Side-chain substitutions in a minibinder against Arabidopsis MKP1

This site on the tyrosine-protein phosphatase domain of Arabidopsis thaliana MKP1 mixes nonpolar side chains (phenylalanine, methionine and leucine) with polar and charged ones (glutamine, aspartate and lysine). A binder has to cover the greasy surface without stripping water from polar groups and leaving them unpaired. All structures and binding effects described here are computed, and none has been measured.

Target sequence: ECSKVADHIYVGGDAVAKDKSILKNNGITHILNCVGFICPEYFKSDFCYRSLWLQDSPSEDITSILYDVFDYFEDVREQSGRIFVHCCQGVSRSTSLVIAYLMWREGQSFDDAFQYVKSARGIADPNMGFACQLLQCQKRVHA

Starting 65-residue minibinder: SEERRKELLKRARDHFKLAEAAFKSYRNGEPFEIAGLTFSPDELPDLVRMHILFGRALIREAAQQ

Here is the predicted structure of the unmutated complex.
């Protein structure tokens, strides 16, 4: 299932990442692959790819890469593109990055950003480490 | 499935227990450790609220199973 979670951001799992027609039907131009060690770049001639290597583990540090991810989301938005962000299930890694972006871009609290993403994608379920890391960086990303 | 529902409810209960533990640390002016991170007493009200939020979301999801 491909979920629109912001004007230019879509989230899903590997099943959507493998389906060119779903990606094209949603107007996807760019793909952020959170699981580069598992999922290849399925359609390199059709979409612009960026890959990350994130484990779905409470000990995985996502805060160190957040501003690089934000820059990429902003680059896509400025090009009037649409970005598909995925991991294996579209539950923890990809949704956590979008939550962080909404916190930064829209000034939302972690709670509000989580509820917003959860309402758009009912299976969103960041692991506890990602959630705690984002909660602690909330003041930093809000300035 | 019934197995999925029971799993979600167990996770919800775990979050409420963590909220309670974090609140106890807040009341005592003590830091709280979770997920390899240390939360200062000033940060604990937000952490308590987050756990309650997650527990309630899990209960809602369980009801849809």
């Amino acid at each position: 299932e491909c979920s629109k979670v912001a004007d230019h951001i879509y989230v899903g799992g590997d099943a959507v990442a493998k389906d060119k027609s779903i990606l094209k039907n949603n107007g996807i131009t760019h793909i952020l692959n959170c699981v580069g060690f598992i999922c290849p770049e399925y359609f390199k001639s059709d979409f612009c790819y960026r890959s990350l290597w994130l484990q779905d583990s409470p000990s995985e540090d996502i805060t160190s890469i957040l501003y690089d991810v934000f820059d990429y989301f902003e680059d896509v938005r400025e090009q009037s593109g649409r970005i598909f962000v995925h991991c294996c299930q579209g539950v923890s890694r990809s949704t956590s990055l979008v939550i962080a972006y909404l916190m930064w871009r829209e000034g939302q609290s972690f709670d509000d950003a989580f509820q917003y993403v959860k309402s758009a994608r009912g299976i969103a379920d960041p692991n506890m480490g990602f959630a705690c890391q984002l909660l602690q960086c909330q003041k930093r990303v809000h300035a | 499935s019934e197995e999925r529902r029971k799993e979600l409810l167990k996770r919800a209960r775990d979050h409420f227990k963590l909220a309670e533990a974090a609140f106890k640390s807040y009341r005592n002016g003590e830091p709280f450790e979770i997920a390899g991170l240390t939360f200062s007493p000033d940060e604990l009200p937000d952490l308590v609220r987050m756990h309650i939020l997650f527990g309630r979301a899990l209960i809602r999801e369980a009801a849809q199973q």

Each mutant is made from, and compared with, the working design, meaning the best design so far.

The first mutant changes binder His51 to Tyr, in helix 2, where the histidine rests against target Met128. It is predicted to bind more weakly and is set aside. Tyrosine still touches Met128, but the contacts around it shift: binder Ile34 and Phe54 leave the methionine, Leu18 reaches it, and Phe54 meets target Pro126. The larger ring may disturb the fit around Met128.

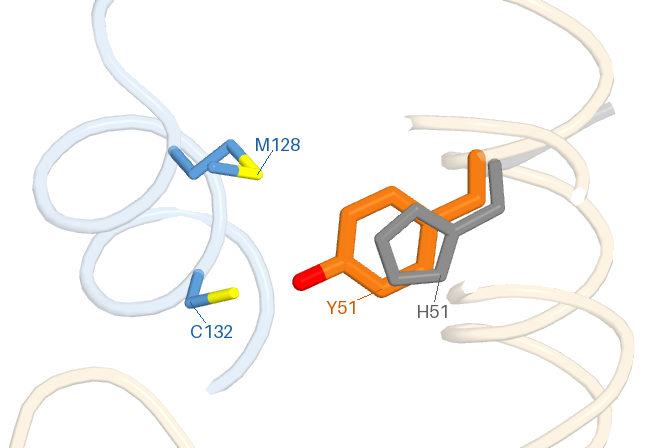
His51 to Tyr near target Met128 and Cys132, with the old side chain gray, the new one orange and target residues blue. These views use one predicted model apiece and draw its polar contacts as dashes; only those that persist from model to model count as bonds in the text.

Binder Leu53 to Thr alters a helix 2 residue lying against target Asp111, Phe114 and Gln115. The prediction is tighter binding, and this becomes the working design. Threonine keeps those neighbors and adds a hydrogen bond to Asp111. A small side chain with a hydroxyl probably suits a place beside a carboxylate better than pure hydrocarbon does.

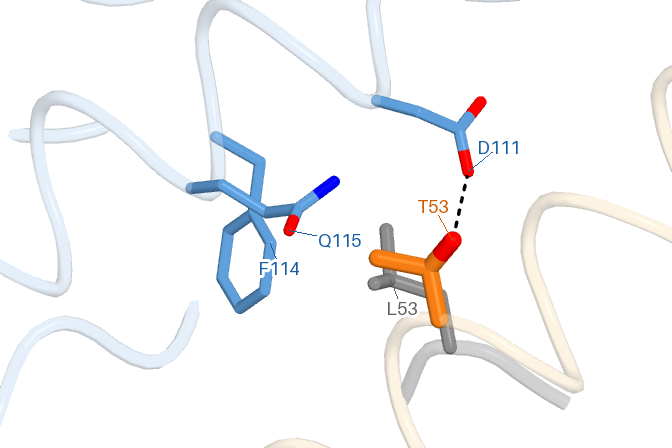
Leu53 to Thr with target Asp111, Phe114 and Gln115.

In strand 2, binder Phe39 to Glu replaces a ring that covers target Cys132 and Gln136. This mutant is predicted to bind far more weakly, so Phe39 stays. The modelled binder has no reliable placement, which leaves the contacts of the glutamate unknown. Trading nonpolar packing for a charge that is costly to bury is a likely cause.

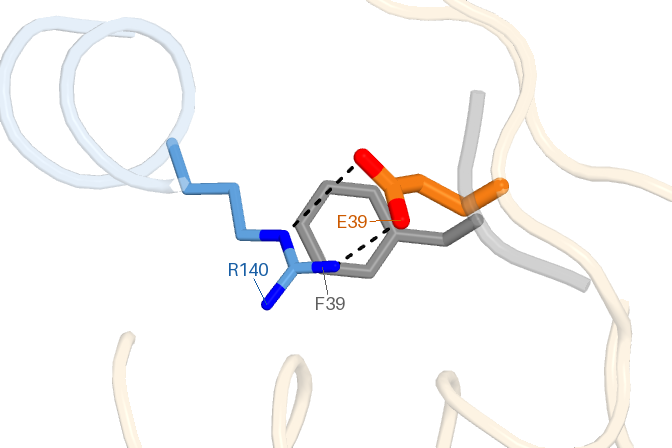
Phe39 to Glu, with the old binder laid onto the new pose and target Arg140 drawn.

Binder Leu18 to His in helix 1 and Leu58 to His in helix 2 come together. Neither leucine has a lasting contact with the target. The pair is predicted to bind slightly more tightly, and both are kept. His58 grazes target Asp125, while His18 has no settled partner. Binder His15 picks up contact with target Met128, and Phe54 moves from that methionine to target Pro126. A polar side chain near Asp125 may help, but the gain cannot be assigned to either substitution alone.

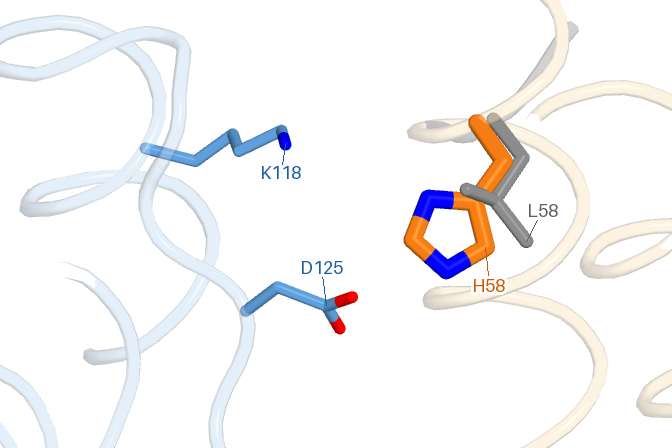
Leu58 to His with target Lys118 and Asp125.

Binder Asp42 to Glu lengthens an acidic helix 2 residue that does not steadily touch the target. Predicted binding is about the same, and Asp42 is retained. The glutamate also finds no partner, which probably explains the result. Elsewhere, binder Arg60 gains a hydrogen bond to target Gln115, and binder His15 slips off target Met128.

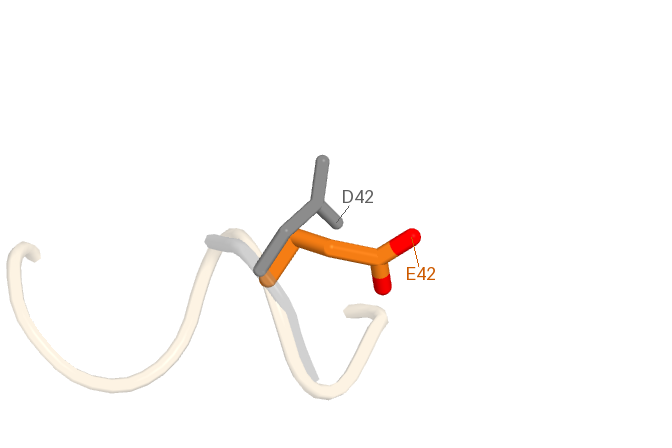
Asp42 to Glu, with no target residue close enough to draw.

Binder Thr38 to Ser removes a methyl group from a strand 2 residue whose backbone hydrogen-bonds to target Gln136. The prediction hardly moves, and the working design stands. Serine makes the same bond, as might be expected of an interaction that uses the main chain.

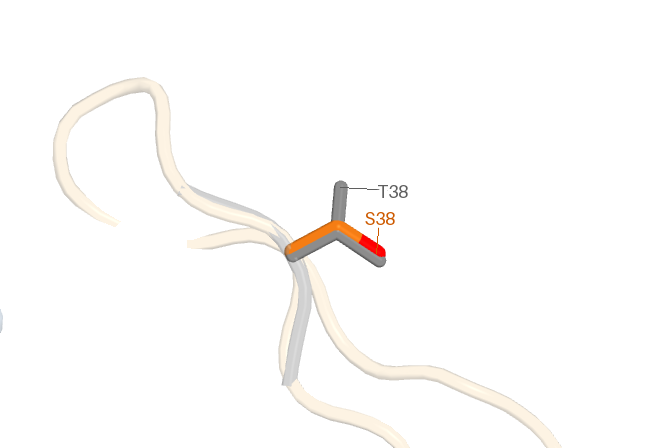
Thr38 to Ser, with no target residue within drawing range.

Binder Phe54 to Val shrinks a helix 2 side chain that touches target Phe110, Phe114, Pro126 and Ala131. The mutant is predicted to bind about as tightly and is not adopted. Valine reaches only Phe114, which binder Thr53 no longer touches. However, binder His18 meets target Met128, binder Ile34 meets target Cys132, and binder Arg49 forms a salt bridge with target Asp111. These gains may offset the loss of the ring.

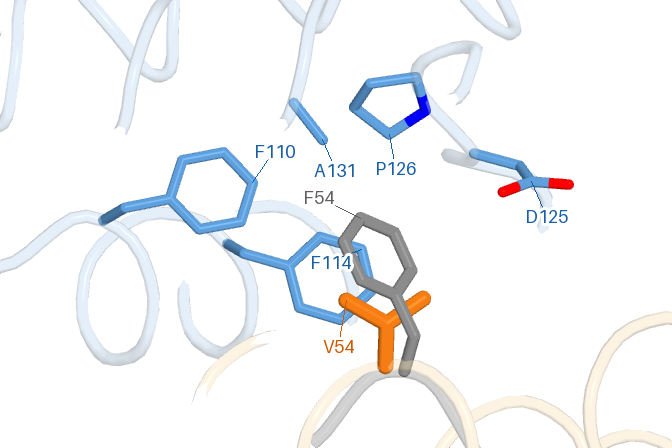
Phe54 to Val with target Phe110, Phe114, Asp125, Pro126 and Ala131.

Binder Phe54 to Leu replaces the same ring, with the same target neighbors. Binding is predicted to be slightly tighter, and Leu54 joins the working design. Like valine, leucine touches only Phe114, and the His18 contact and Arg49 salt bridge appear again. Here binder Thr53 stays against Phe114, and binder Met50 gains target Cys132. Leucine may be small enough to let its neighbors settle while filling more space than valine.

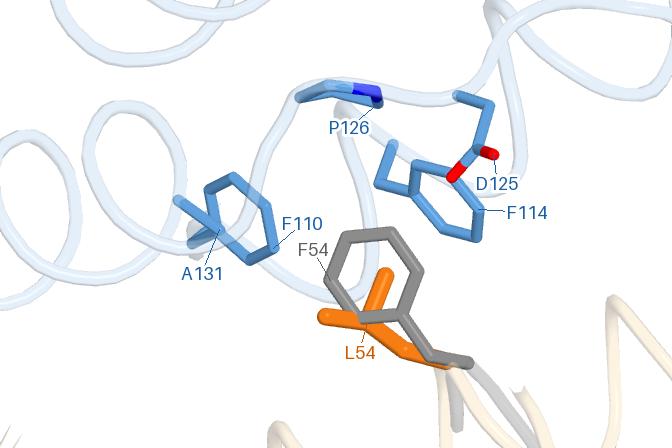
Phe54 to Leu with target Phe110, Phe114, Asp125, Pro126 and Ala131.

The next mutant combines binder His51 to Leu with Leu54 to Phe, replacing residues that touch target Met128 and Phe114, respectively. It is predicted to bind more weakly, and neither substitution is kept. Leu51 holds on to Met128, and Phe54 spreads over target Phe110, Phe114, Met128 and Ala131. Binder His15 and His18 lose the methionine, and the Arg49 salt bridge opens. The ring may make its contacts at its neighbors' expense, although Leu51 could also contribute to the loss.

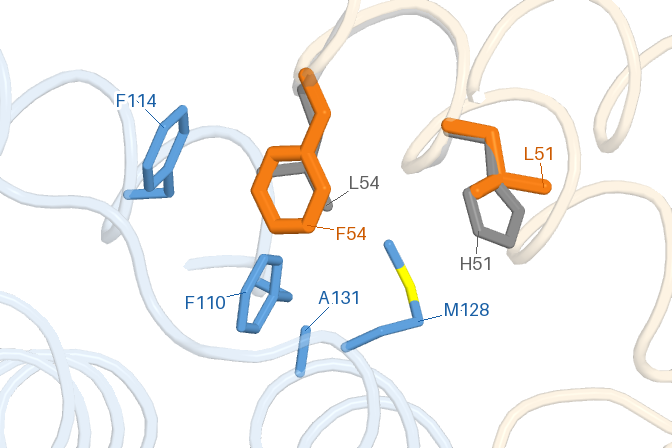
Leu54 to Phe and His51 to Leu with target Phe110, Phe114, Met128 and Ala131.

Binder Thr53 to Phe puts a ring where threonine hydrogen-bonds to target Asp111 and touches Phe114 and Gln115. Weaker binding is predicted, so threonine remains. Phenylalanine lies against Asp111 and Phe114 without the hydrogen bond or the Gln115 contact. Binder Ala57 also loses Phe114, and binder His58 loses its contact with target Asp125, which in the working design includes a hydrogen bond. Both the missing hydroxyl and the added bulk probably matter.

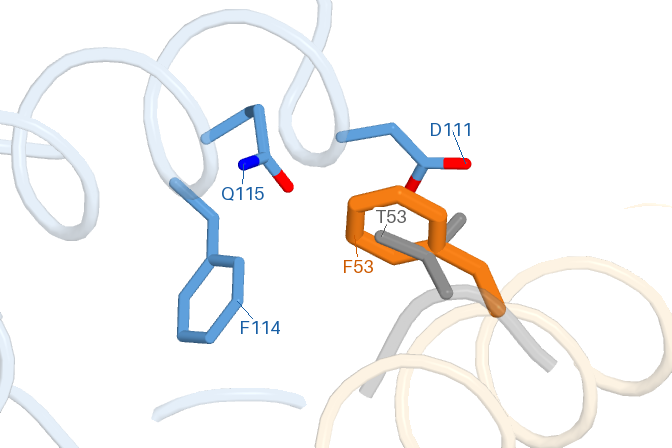
Thr53 to Phe with target Asp111, Phe114 and Gln115.

Binder Glu30 to Arg reverses the charge of a loop residue with no persistent target contact. Predicted binding is essentially unchanged, and the substitution is dropped. Arginine likewise stays unengaged. Binder His18 loses target Met128, binder Met50 loses target Cys132, and the Arg49 salt bridge disappears, suggesting that these contacts are dispensable.

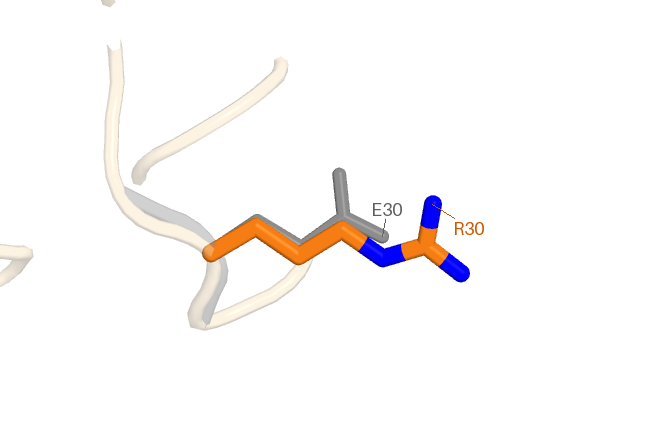
Glu30 to Arg, with no target residue near enough to show.

Binder Arg49 to His and His58 to Lys are paired in helix 2, where the arginine forms a salt bridge with target Asp111 and the histidine hydrogen-bonds to target Asp125. The mutant is predicted to bind about as tightly as the working design, which stays in place. His49 hydrogen-bonds to Asp111 and Lys58 forms a salt bridge with Asp125, while binder His18 and Met50 lose target Met128 and Cys132, respectively. Each aspartate keeps a partner, so the effects may be small or may cancel.

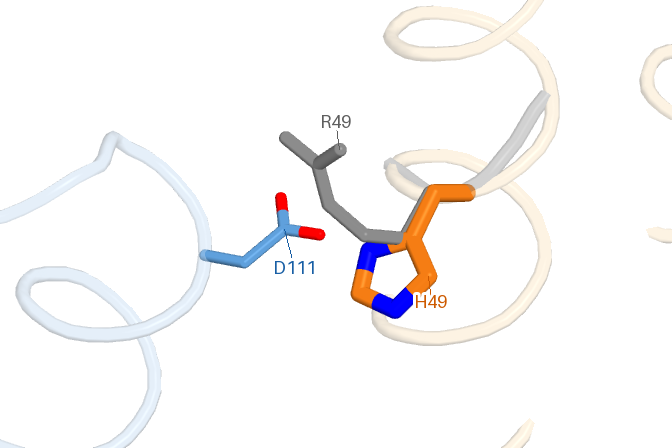
Arg49 to His with target Asp111.

Binder Thr53 to Leu restores the starting residue where threonine touches target Asp111, Phe114 and Gln115. This mutant is predicted to bind slightly more weakly and is not carried forward. Leucine has the same neighbors but cannot hydrogen-bond through its side chain, and the Arg49 salt bridge is lost too. The result again suggests a preference for a hydroxyl beside Asp111.

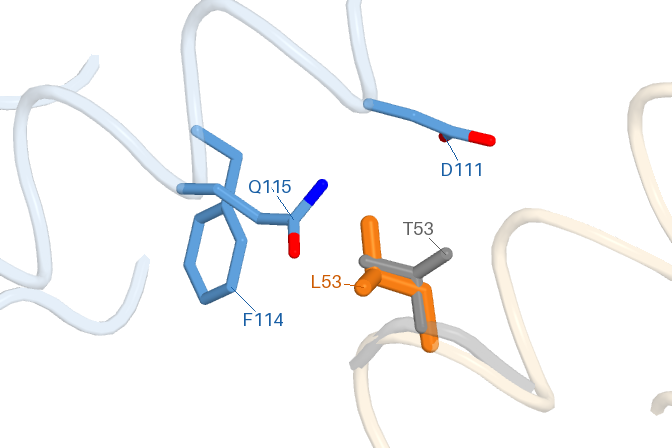
Thr53 to Leu with target Asp111, Phe114 and Gln115.

Binder Arg49 to His now accompanies Ala57 to Tyr. The arginine pairs with target Asp111, and the alanine sits against target Phe114. Far weaker binding is predicted, and both are discarded. His49 hydrogen-bonds to Asp111, Tyr57 reaches target Phe114, Gln115 and Lys118, and binder Asp42 gains a salt bridge to target Lys139. Yet binder Thr53 loses its hydrogen bond and its Phe114 contact, and binder Met50 leaves target Cys132. Crowding by tyrosine is the likelier cause, since His49 is tolerated alongside Lys58, but neither substitution is tested alone.

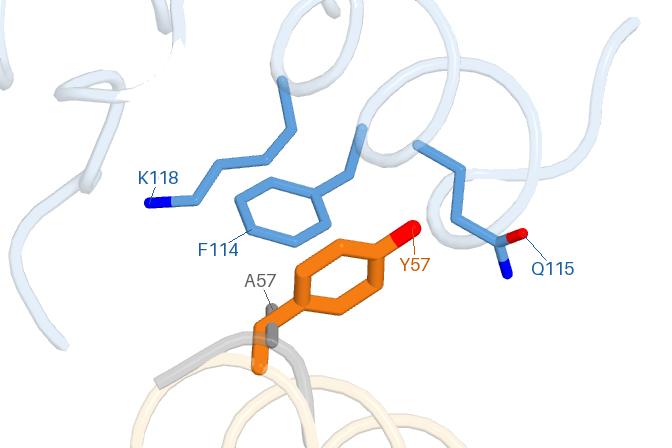
Ala57 to Tyr with target Phe114, Gln115 and Lys118.

Binder Glu43 to Ser shortens a helix 2 residue that hydrogen-bonds to target Gln136. Predicted binding holds roughly level, and Glu43 stays. Serine makes no regular target contact. Binder Phe39 gains target Leu135, while the His18 contact and Arg49 salt bridge drop out. The original hydrogen bond may be worth little because water can replace it.

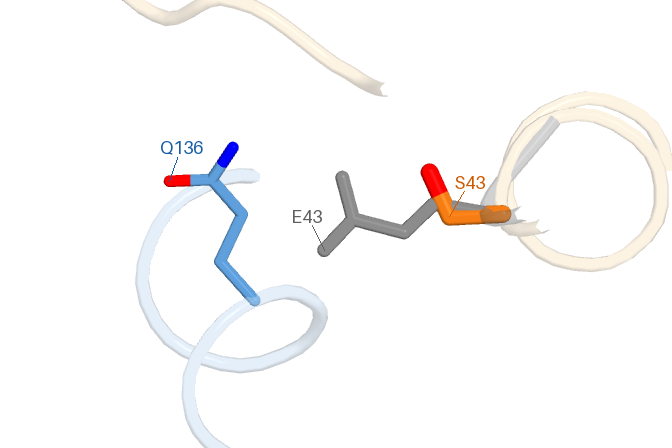
Glu43 to Ser with target Gln136.

The best design overall carries Leu18 to His, Leu53 to Thr, Phe54 to Leu and Leu58 to His. It is predicted to bind far more tightly than the starting design, and its interface is modelled with confidence.

Final sequence: SEERRKELLKRARDHFKHAEAAFKSYRNGEPFEIAGLTFSPDELPDLVRMHITLGRAHIREAAQQ

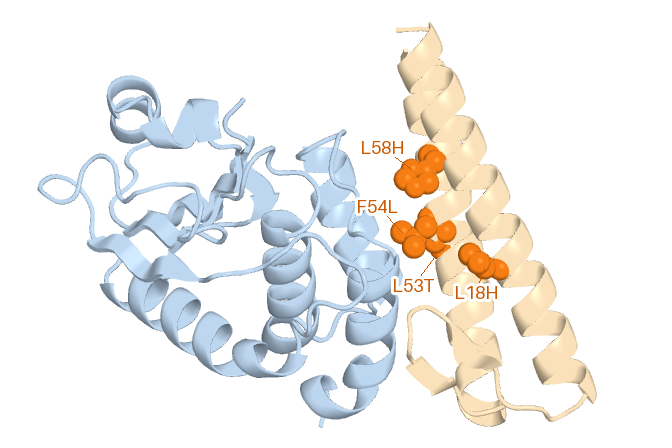
The whole final complex, with the target pale blue, the binder pale orange and side chains that differ from the start as orange spheres.

The predictions favor a nonpolar center, with binder Ile34, Ala35, Leu37, Phe39, Leu47 and Met50 covering the surface around target Met128, Cys132 and Leu135. Of these, only Phe39 is tested by substitution. Binder histidines 15, 18 and 51 also border Met128, and the backbone at position 38 bonds to target Gln136 with either threonine or serine. Along target Phe114, the favored binder residues are modest in size: threonine at 53, which hydrogen-bonds to target Asp111, leucine by a small margin at 54, and probably alanine at 57.

Around this center, the modelled interface pairs binder Arg11 and His58 with target Asp125, binder Arg49 with target Asp111, and binder Glu61 with target Lys118. The substitutions tried at binder positions 30, 42 and 43 make little difference. The predictions argue against an acid at 39, tyrosine at 51, leucine or phenylalanine at 53 and, with less certainty, a bulky ring at 57.